Biochemist: A tryptophan on a strand marks this site on an Actinomycetes chitosanase, alongside helices bearing aromatic and charged residues.

The target is: MSQGKKDGVGALGQFIYFDALVMHGPGSDHASFGGIRATARKHASPPSEGGDETEWLNAVLDARVKVVREEAAHDDTSRVDTEQRTFLKARNLDLRTPLVWRTYGDRYEIS

The starting 90-residue minibinder is: SEKEVLEEKLRELKEKLKEVAKTPKDKELAKILVGIVDLFLKSKDVKELIVLTLAFSSMVEAYRGKVSPALVKVAKESIKTMIKIAEVSQ

The two are predicted to dock like this:
């Protein structure tokens, strides 16, 4: 949670960071959250450094997808594409309700 | 209050996540989910509640096909309860 606030991202960015941190772990190696963030910095800057939040978060997601594919050939990237990319394409950076998503085949909504 | 009732239900579901987790993969996911619930129950920020609800859901989906139906059932009830708490906290 704290890295997202340091980078100046809103609720969507904090969700993206939390998910990546849990799945890839802390650290600075290529496949860690730190490595994902470092790769993203090659293509965009976080809002705290003057960058556009949408561009930054797309760069983070791109970096994460690359790591997932490298570590587990043809692994499922649908969580990134179905949930996080959808909210980002809608520019819902603060996760304003209503929010709709699917988990394990079921549809959920926060109103 | 409605929020207090829902939070007590979520605490019960947290304990059920641990109880129904039998396989190594079940226990791996349950540990993550319990940790998210603990953060959720401490949070005073509605946006943080929403972030944690989505994170919980994302972790469940990440284990699709890898964990038992019993764990998935309890996890789905937890998502529904977290949603209700977030909605009444707005």
């Amino acid at each position: 949670m704290s890295q997202g606030k340091k980078d100046g991202v809103g609720a969507l960015g904090q969700f993206i960071y939390f998910d990546a941190l849990v799945m890839h772990g802390p650290g600075s190696d290529h496949a860690s959250f730190g490595g994902i963030r470092a790769t993203a910095r090659k293509h965009a800057s976080p809002p705290s450094e003057g960058g556009d939040e949408t561009e930054w978060l797309n760069a983070v997601l791109d970096a994460r997808v690359k790591v997932v594919r490298e570590e587990a050939a043809h692994d499922d990237t649908s969580r990134v594409d179905t949930e996080q990319r959808t909210f980002l394409k809608a520019r819902n950076l603060d996760l304003r309700t209503p929010l709709v998503w699917r988990t394990y085949g079921d549809r959920y909504e926060i109103s | 209050s409605e929020k207090e009732v829902l939070e007590e239900k979520l605490r019960e579901l947290k304990e059920k996540l641990k109880e129904v987790a039998k396989t190594p993969k079940d226990k791996e996911l349950a540990k993550i989910l319990v940790g998210i619930v603990d953060l959720f129950l401490k949070s005073k920020d509605v946006k943080e509640l929403i972030v944690l609800t989505l994170a919980f859901s994302s972790m469940v989906e990440a284990y699709r096909g890898k964990v038992s139906p019993a764990l998935v059932k309890v996890a789905k009830e937890s998502i529904k309860t977290m949603i209700k708490i977030a909605e009444v906290s707005q």

Structural biologist: All structures and binding effects here are computed, not measured. Each mutant is built on the running best and compared with it.

Biochemist: What does Ser57→His/Ser58→Asp do in the binder's helix 3?

Structural biologist: Predicted binding is greatly reduced. Ser58 hydrogen-bonds to target Asp19 and Arg79; Asp58 pairs with that arginine but lies near the target's Asp19 and Glu83. Repulsion is plausible, though the bulkier His57 may contribute.

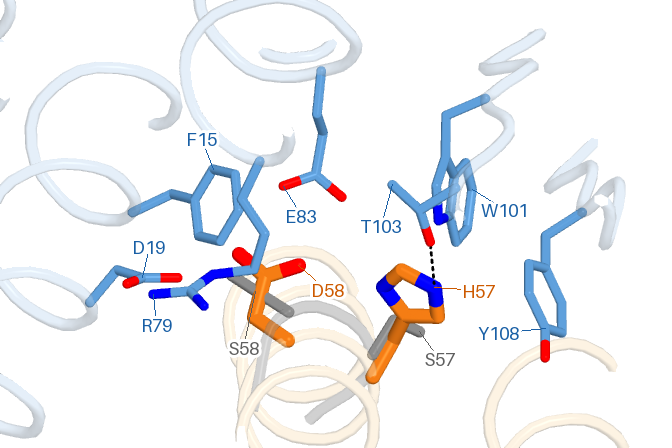
Ser57→His/Ser58→Asp (old side chains gray, new orange) with target Asp19, Arg79, Glu83 and Trp101 (blue). Dashes in these pictures mark polar contacts in a single prediction; the text goes by what most predictions agree on, which may be fewer bonds.

Biochemist: And Ile50→Val/Gln90→Arg?

Structural biologist: That is expected to reduce affinity. Val50 still touches target Leu95 and Ile110, perhaps less snugly. The terminal Arg90 adds a hydrogen bond to target Ser111, but binder Lys47 loses one to Leu95.

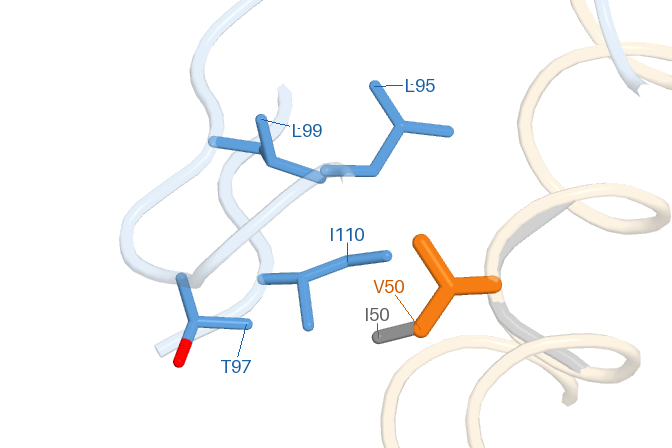
Ile50→Val with target Leu95 and Ile110.

Biochemist: What about Glu48→Gln/Ser57→Ala?

Structural biologist: The modelled interface improves, making this the running best. Ala57 stays against target Trp101 and Thr103 without serine's hydrogen bond, while position 48 goes from grazing target Met1 to having no steady partner. These contacts don't explain the gain.

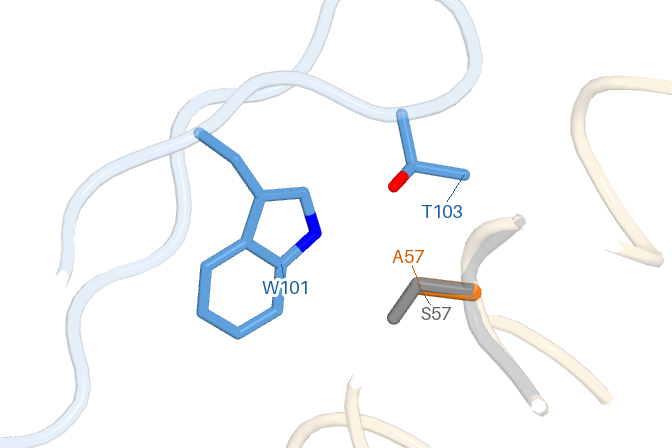
Ser57→Ala with target Trp101 and Thr103.

Biochemist: How does Ile32→Leu/Leu54→Gln fare?

Structural biologist: It is expected to be a much weaker binder, and cannot be placed reliably on the target. Leu54 sits among target Phe15, Phe87, Leu95 and Trp101, where a polar amide probably fits poorly. However, the helix 2 edit beside target Val22 could also matter.

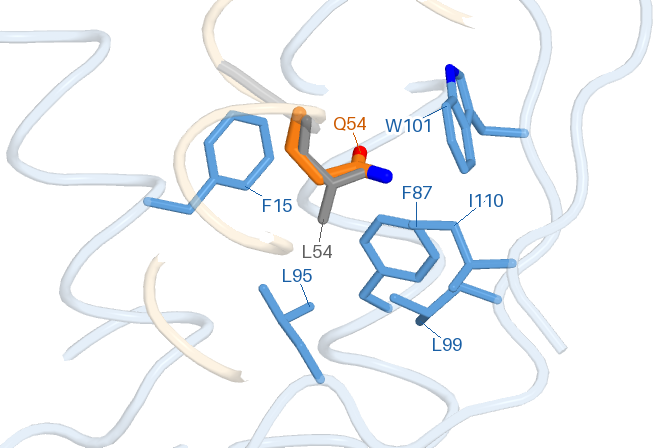
Leu54→Gln with target Phe15, Phe87, Leu95 and Trp101.

Biochemist: And Ile83→Trp, in helix 4?

Structural biologist: The modelled interface deteriorates sharply. Isoleucine touches target Trp101, Tyr108 and Ile110; tryptophan loses Trp101, and binder Ile50 and Thr53 lose Ile110. The large ring seems to disrupt the packing around it.

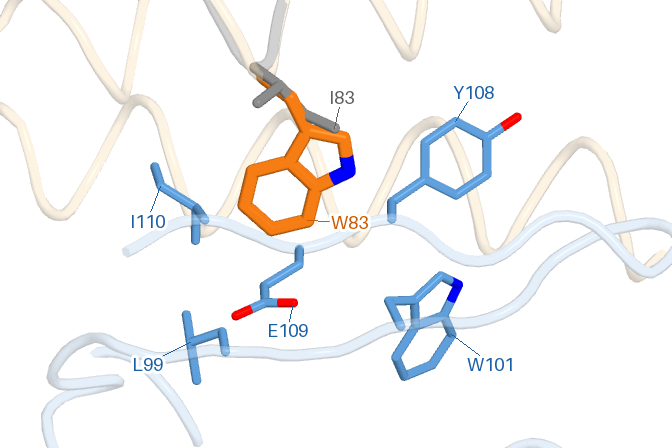
Ile83→Trp with target Trp101, Tyr108 and Ile110.

Biochemist: What about Met59→Trp, in helix 3?

Structural biologist: Predicted binding is greatly reduced. Methionine lies across target Asp19, Val22 and Met23. Tryptophan gives up Asp19, and binder Ile32 and Ala62 lose their contacts with this patch, suggesting that a rigid ring fits worse than a flexible chain.

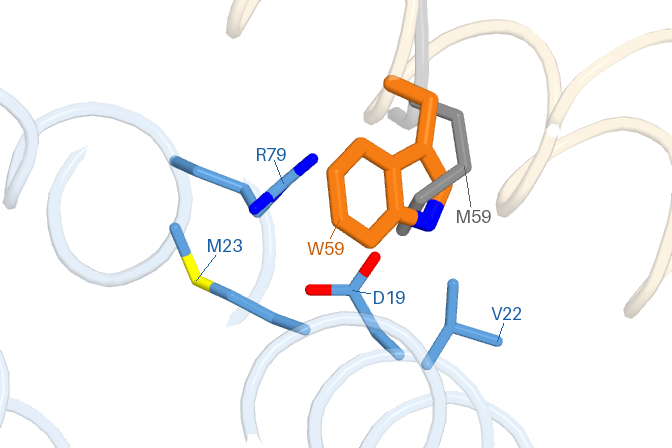
Met59→Trp with target Asp19, Val22 and Met23.

Biochemist: What happens with Ala55→Leu/Glu87→Lys?

Structural biologist: Predicted binding is essentially unchanged, so the running best stays. Leu55 keeps target Phe15 and Phe18 and also reaches Asp19, while Lys87 loses glutamate's hydrogen bond to target Ser111. Gains and losses may cancel.

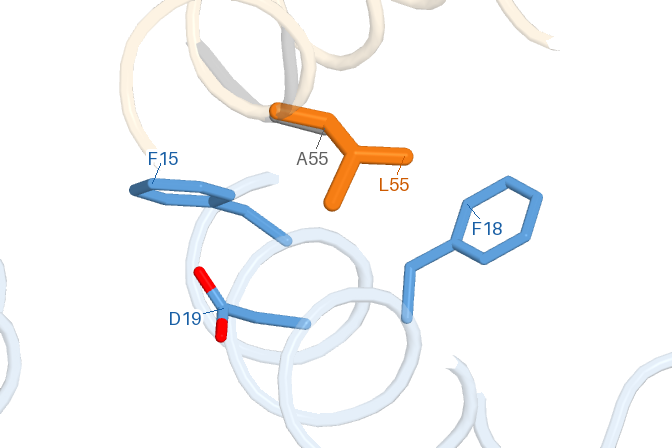
Ala55→Leu with target Phe15, Phe18 and Asp19.

Biochemist: And the Ala57→Met/Ile79→Val mutant?

Structural biologist: It is expected to reduce affinity substantially. Position 57 trades target Trp101 for Tyr108, and the shortened 79, in helix 4, loses target Thr103. Binder Val60 and Gly65 also lose contacts, so either edit may unsettle the fit along these strands.

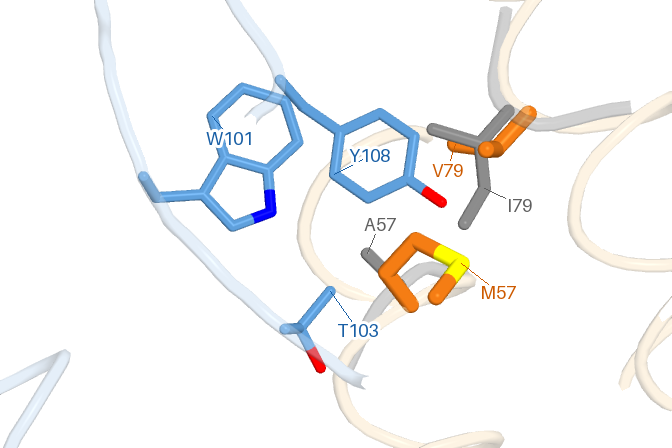
Ala57→Met/Ile79→Val with target Trp101, Thr103 and Tyr108.

Biochemist: How about Ala57→Arg/Val67→Thr?

Structural biologist: Predicted binding is reduced. Arg57 gains a salt bridge to target Glu83, yet binder Val60 and Gly65 again let go of target Thr103 and Tyr104. Loop position 67 only brushes the target either way, so crowding at 57 seems the likelier cause.

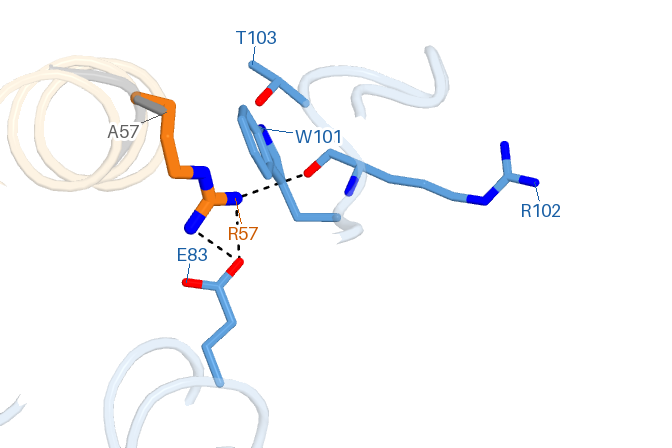
Ala57→Arg with target Glu83, Trp101 and Thr103.

Biochemist: What does Lys76→Glu/Glu87→Lys do?

Structural biologist: This mutant is expected to be a weaker binder. In helix 4, Lys76's salt bridge to target Asp106 gives way to two neighbouring negative charges. That probably matters more than Lys87, which also appears in the earlier neutral mutant.

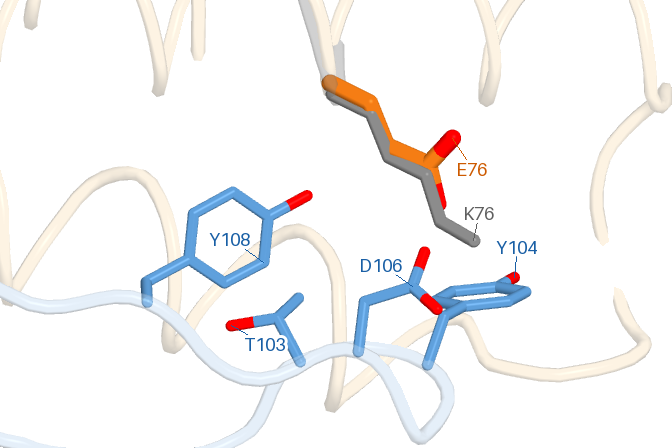
Lys76→Glu with target Tyr104 and Asp106.

Biochemist: And Arg64→Glu, in the binder's loop?

Structural biologist: Predicted binding is about the same, and the edit is not kept. Both residues rest against target Tyr104. Glu64 adds a hydrogen bond to it through the backbone, while binder Ala62 loses target Met23.

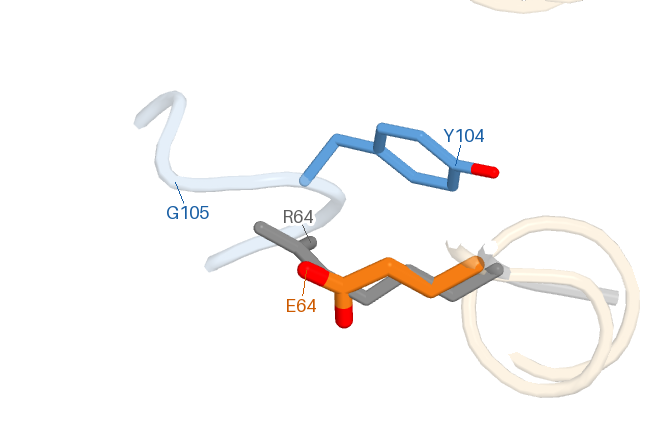
Arg64→Glu with target Tyr104 and Gly105.

Biochemist: What about Glu61→Trp/Lys76→Arg?

Structural biologist: The modelled interface deteriorates markedly. Trp61, in helix 3, still touches target Arg79 but lacks glutamate's hydrogen bond to the Tyr104 backbone. Arg76 keeps the bridge to target Asp106 but leaves Tyr104. Either loss could be responsible.

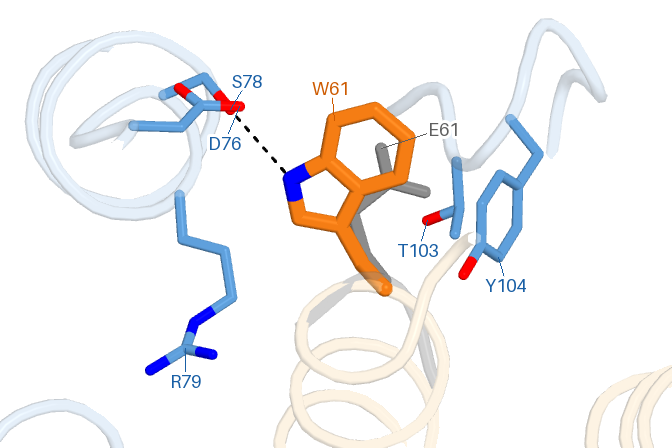
Glu61→Trp with target Arg79 and Tyr104.

Biochemist: How does Gln48→Trp/Ser58→Ala fare?

Structural biologist: It is expected to enhance affinity and becomes the running best. Trp48 reaches target Phe18 from a previously idle position. Ala58 keeps target Phe15 while shedding the hydrogen bond to Asp19. Added nonpolar contact may help, though neither edit is isolated.

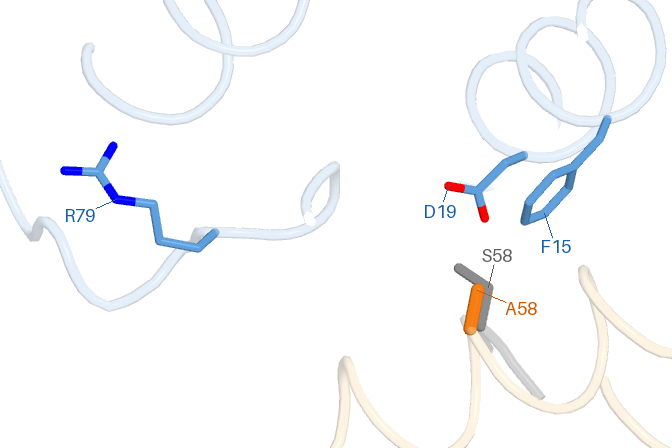
Ser58→Ala with target Phe15, Asp19 and Arg79.

Biochemist: And the reversal, Ala57→Ser?

Structural biologist: Predicted binding is practically unchanged, so alanine stays. Serine restores the hydrogen bond to target Trp101, which perhaps only repays the cost of taking its hydroxyl out of water.

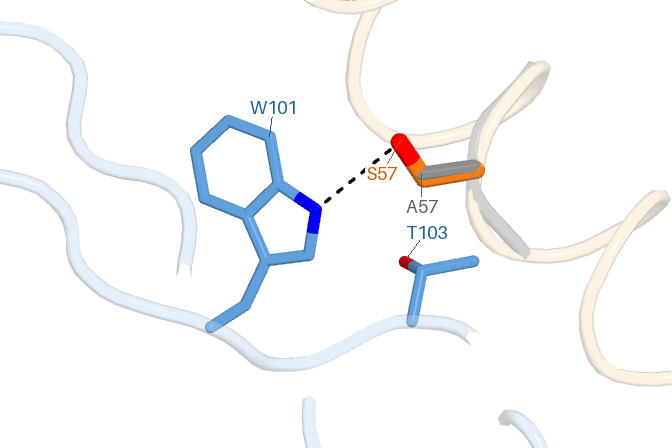
Ala57→Ser with target Trp101 and Thr103.

Biochemist: What happens with Ile36→Val/Ala58→Tyr?

Structural biologist: It is expected to be a far weaker binder. Val36, in helix 2, retains target Phe18, while Tyr58 extends beyond target Phe15 to Val80 and Gln84. The ring may be too large here, although the valine could share the blame.

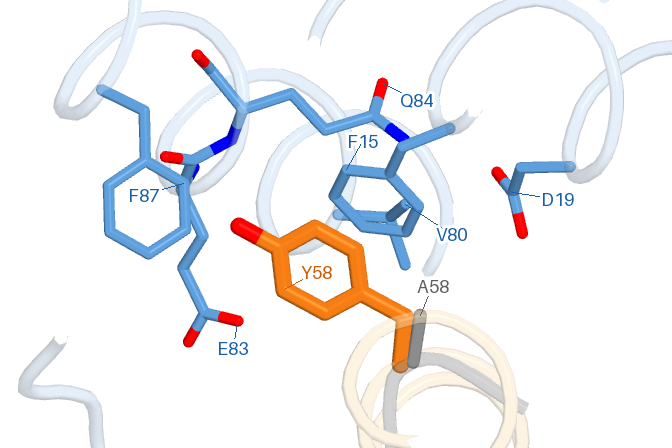
Ala58→Tyr with target Phe15, Val80 and Gln84.

Biochemist: And Met59→Arg?

Structural biologist: Predicted binding is greatly improved, giving a new running best. Arg59 keeps target Val22, loses Met23 and forms a salt bridge with Asp19. Unlike tryptophan, it offers a flexible chain with a complementary charge, which apparently outweighs its closeness to the target's own Arg64.

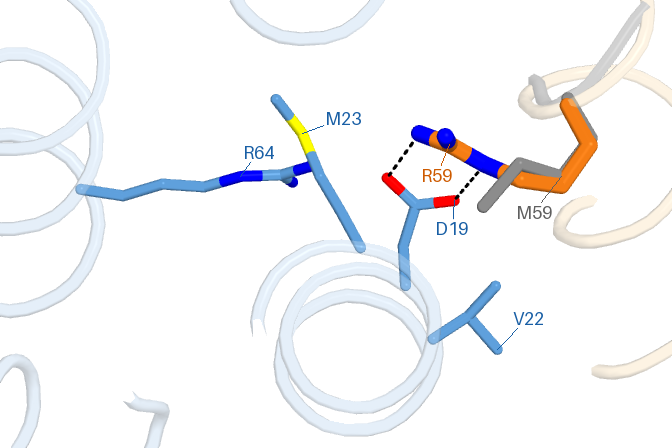
Met59→Arg with target Asp19, Val22, Met23 and Arg64.

Biochemist: What about Glu61→Asn/Gln90→Leu?

Structural biologist: The modelled interface is about as good as before, and neither edit is kept. Asn61 loses a salt bridge to target Arg79, but holds the Tyr104 backbone and adds a hydrogen bond to that of Arg102. Leu90 gives up hydrogen bonds to target Thr97 and Ser111.

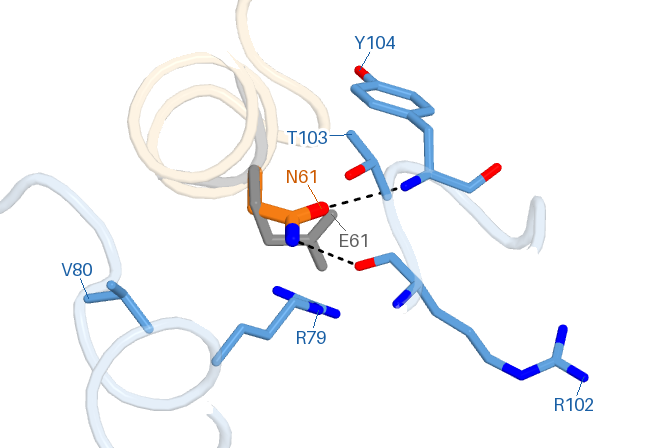
Glu61→Asn with target Arg79, Arg102 and Tyr104.

Biochemist: Which design is best overall?

Structural biologist: The one carrying Glu48→Trp/Ser57→Ala/Ser58→Ala/Met59→Arg. It has a confidently modelled interface and is expected to be a much stronger binder than the starting design.

Its sequence is: SEKEVLEEKLRELKEKLKEVAKTPKDKELAKILVGIVDLFLKSKDVKWLIVLTLAFAARVEAYRGKVSPALVKVAKESIKTMIKIAEVSQ

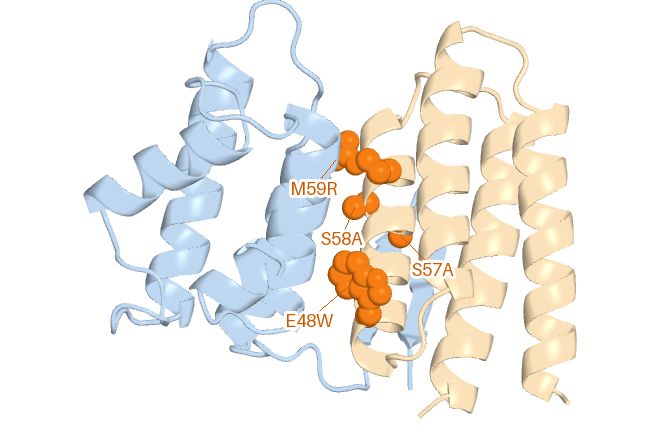
The final complex, with the target pale blue, the binder pale orange and side chains that differ from the start as orange spheres.

Biochemist: So what does this target want from a binder?

Structural biologist: The predictions favor a largely nonpolar helix 3 against the target's Phe15, Phe18 and Trp101, with binder Leu54 at its centre, Trp48 at its edge and Ile83 supporting it from helix 4. They favor small side chains at 57 and 58: alanine or serine at the first, and alanine, in company with Trp48, at the second.

Around that core, they favor positive binder residues at 59 and 76, facing target Asp19 and Asp106, and a polar residue at 61 that can hydrogen-bond to the target's Tyr104 backbone. They disfavor tryptophan at 59 or 83. Less certainly, because those edits come in pairs, they also disfavor bulk at 57, 58 or 61, a polar residue at 54, and acids at 58 or 76.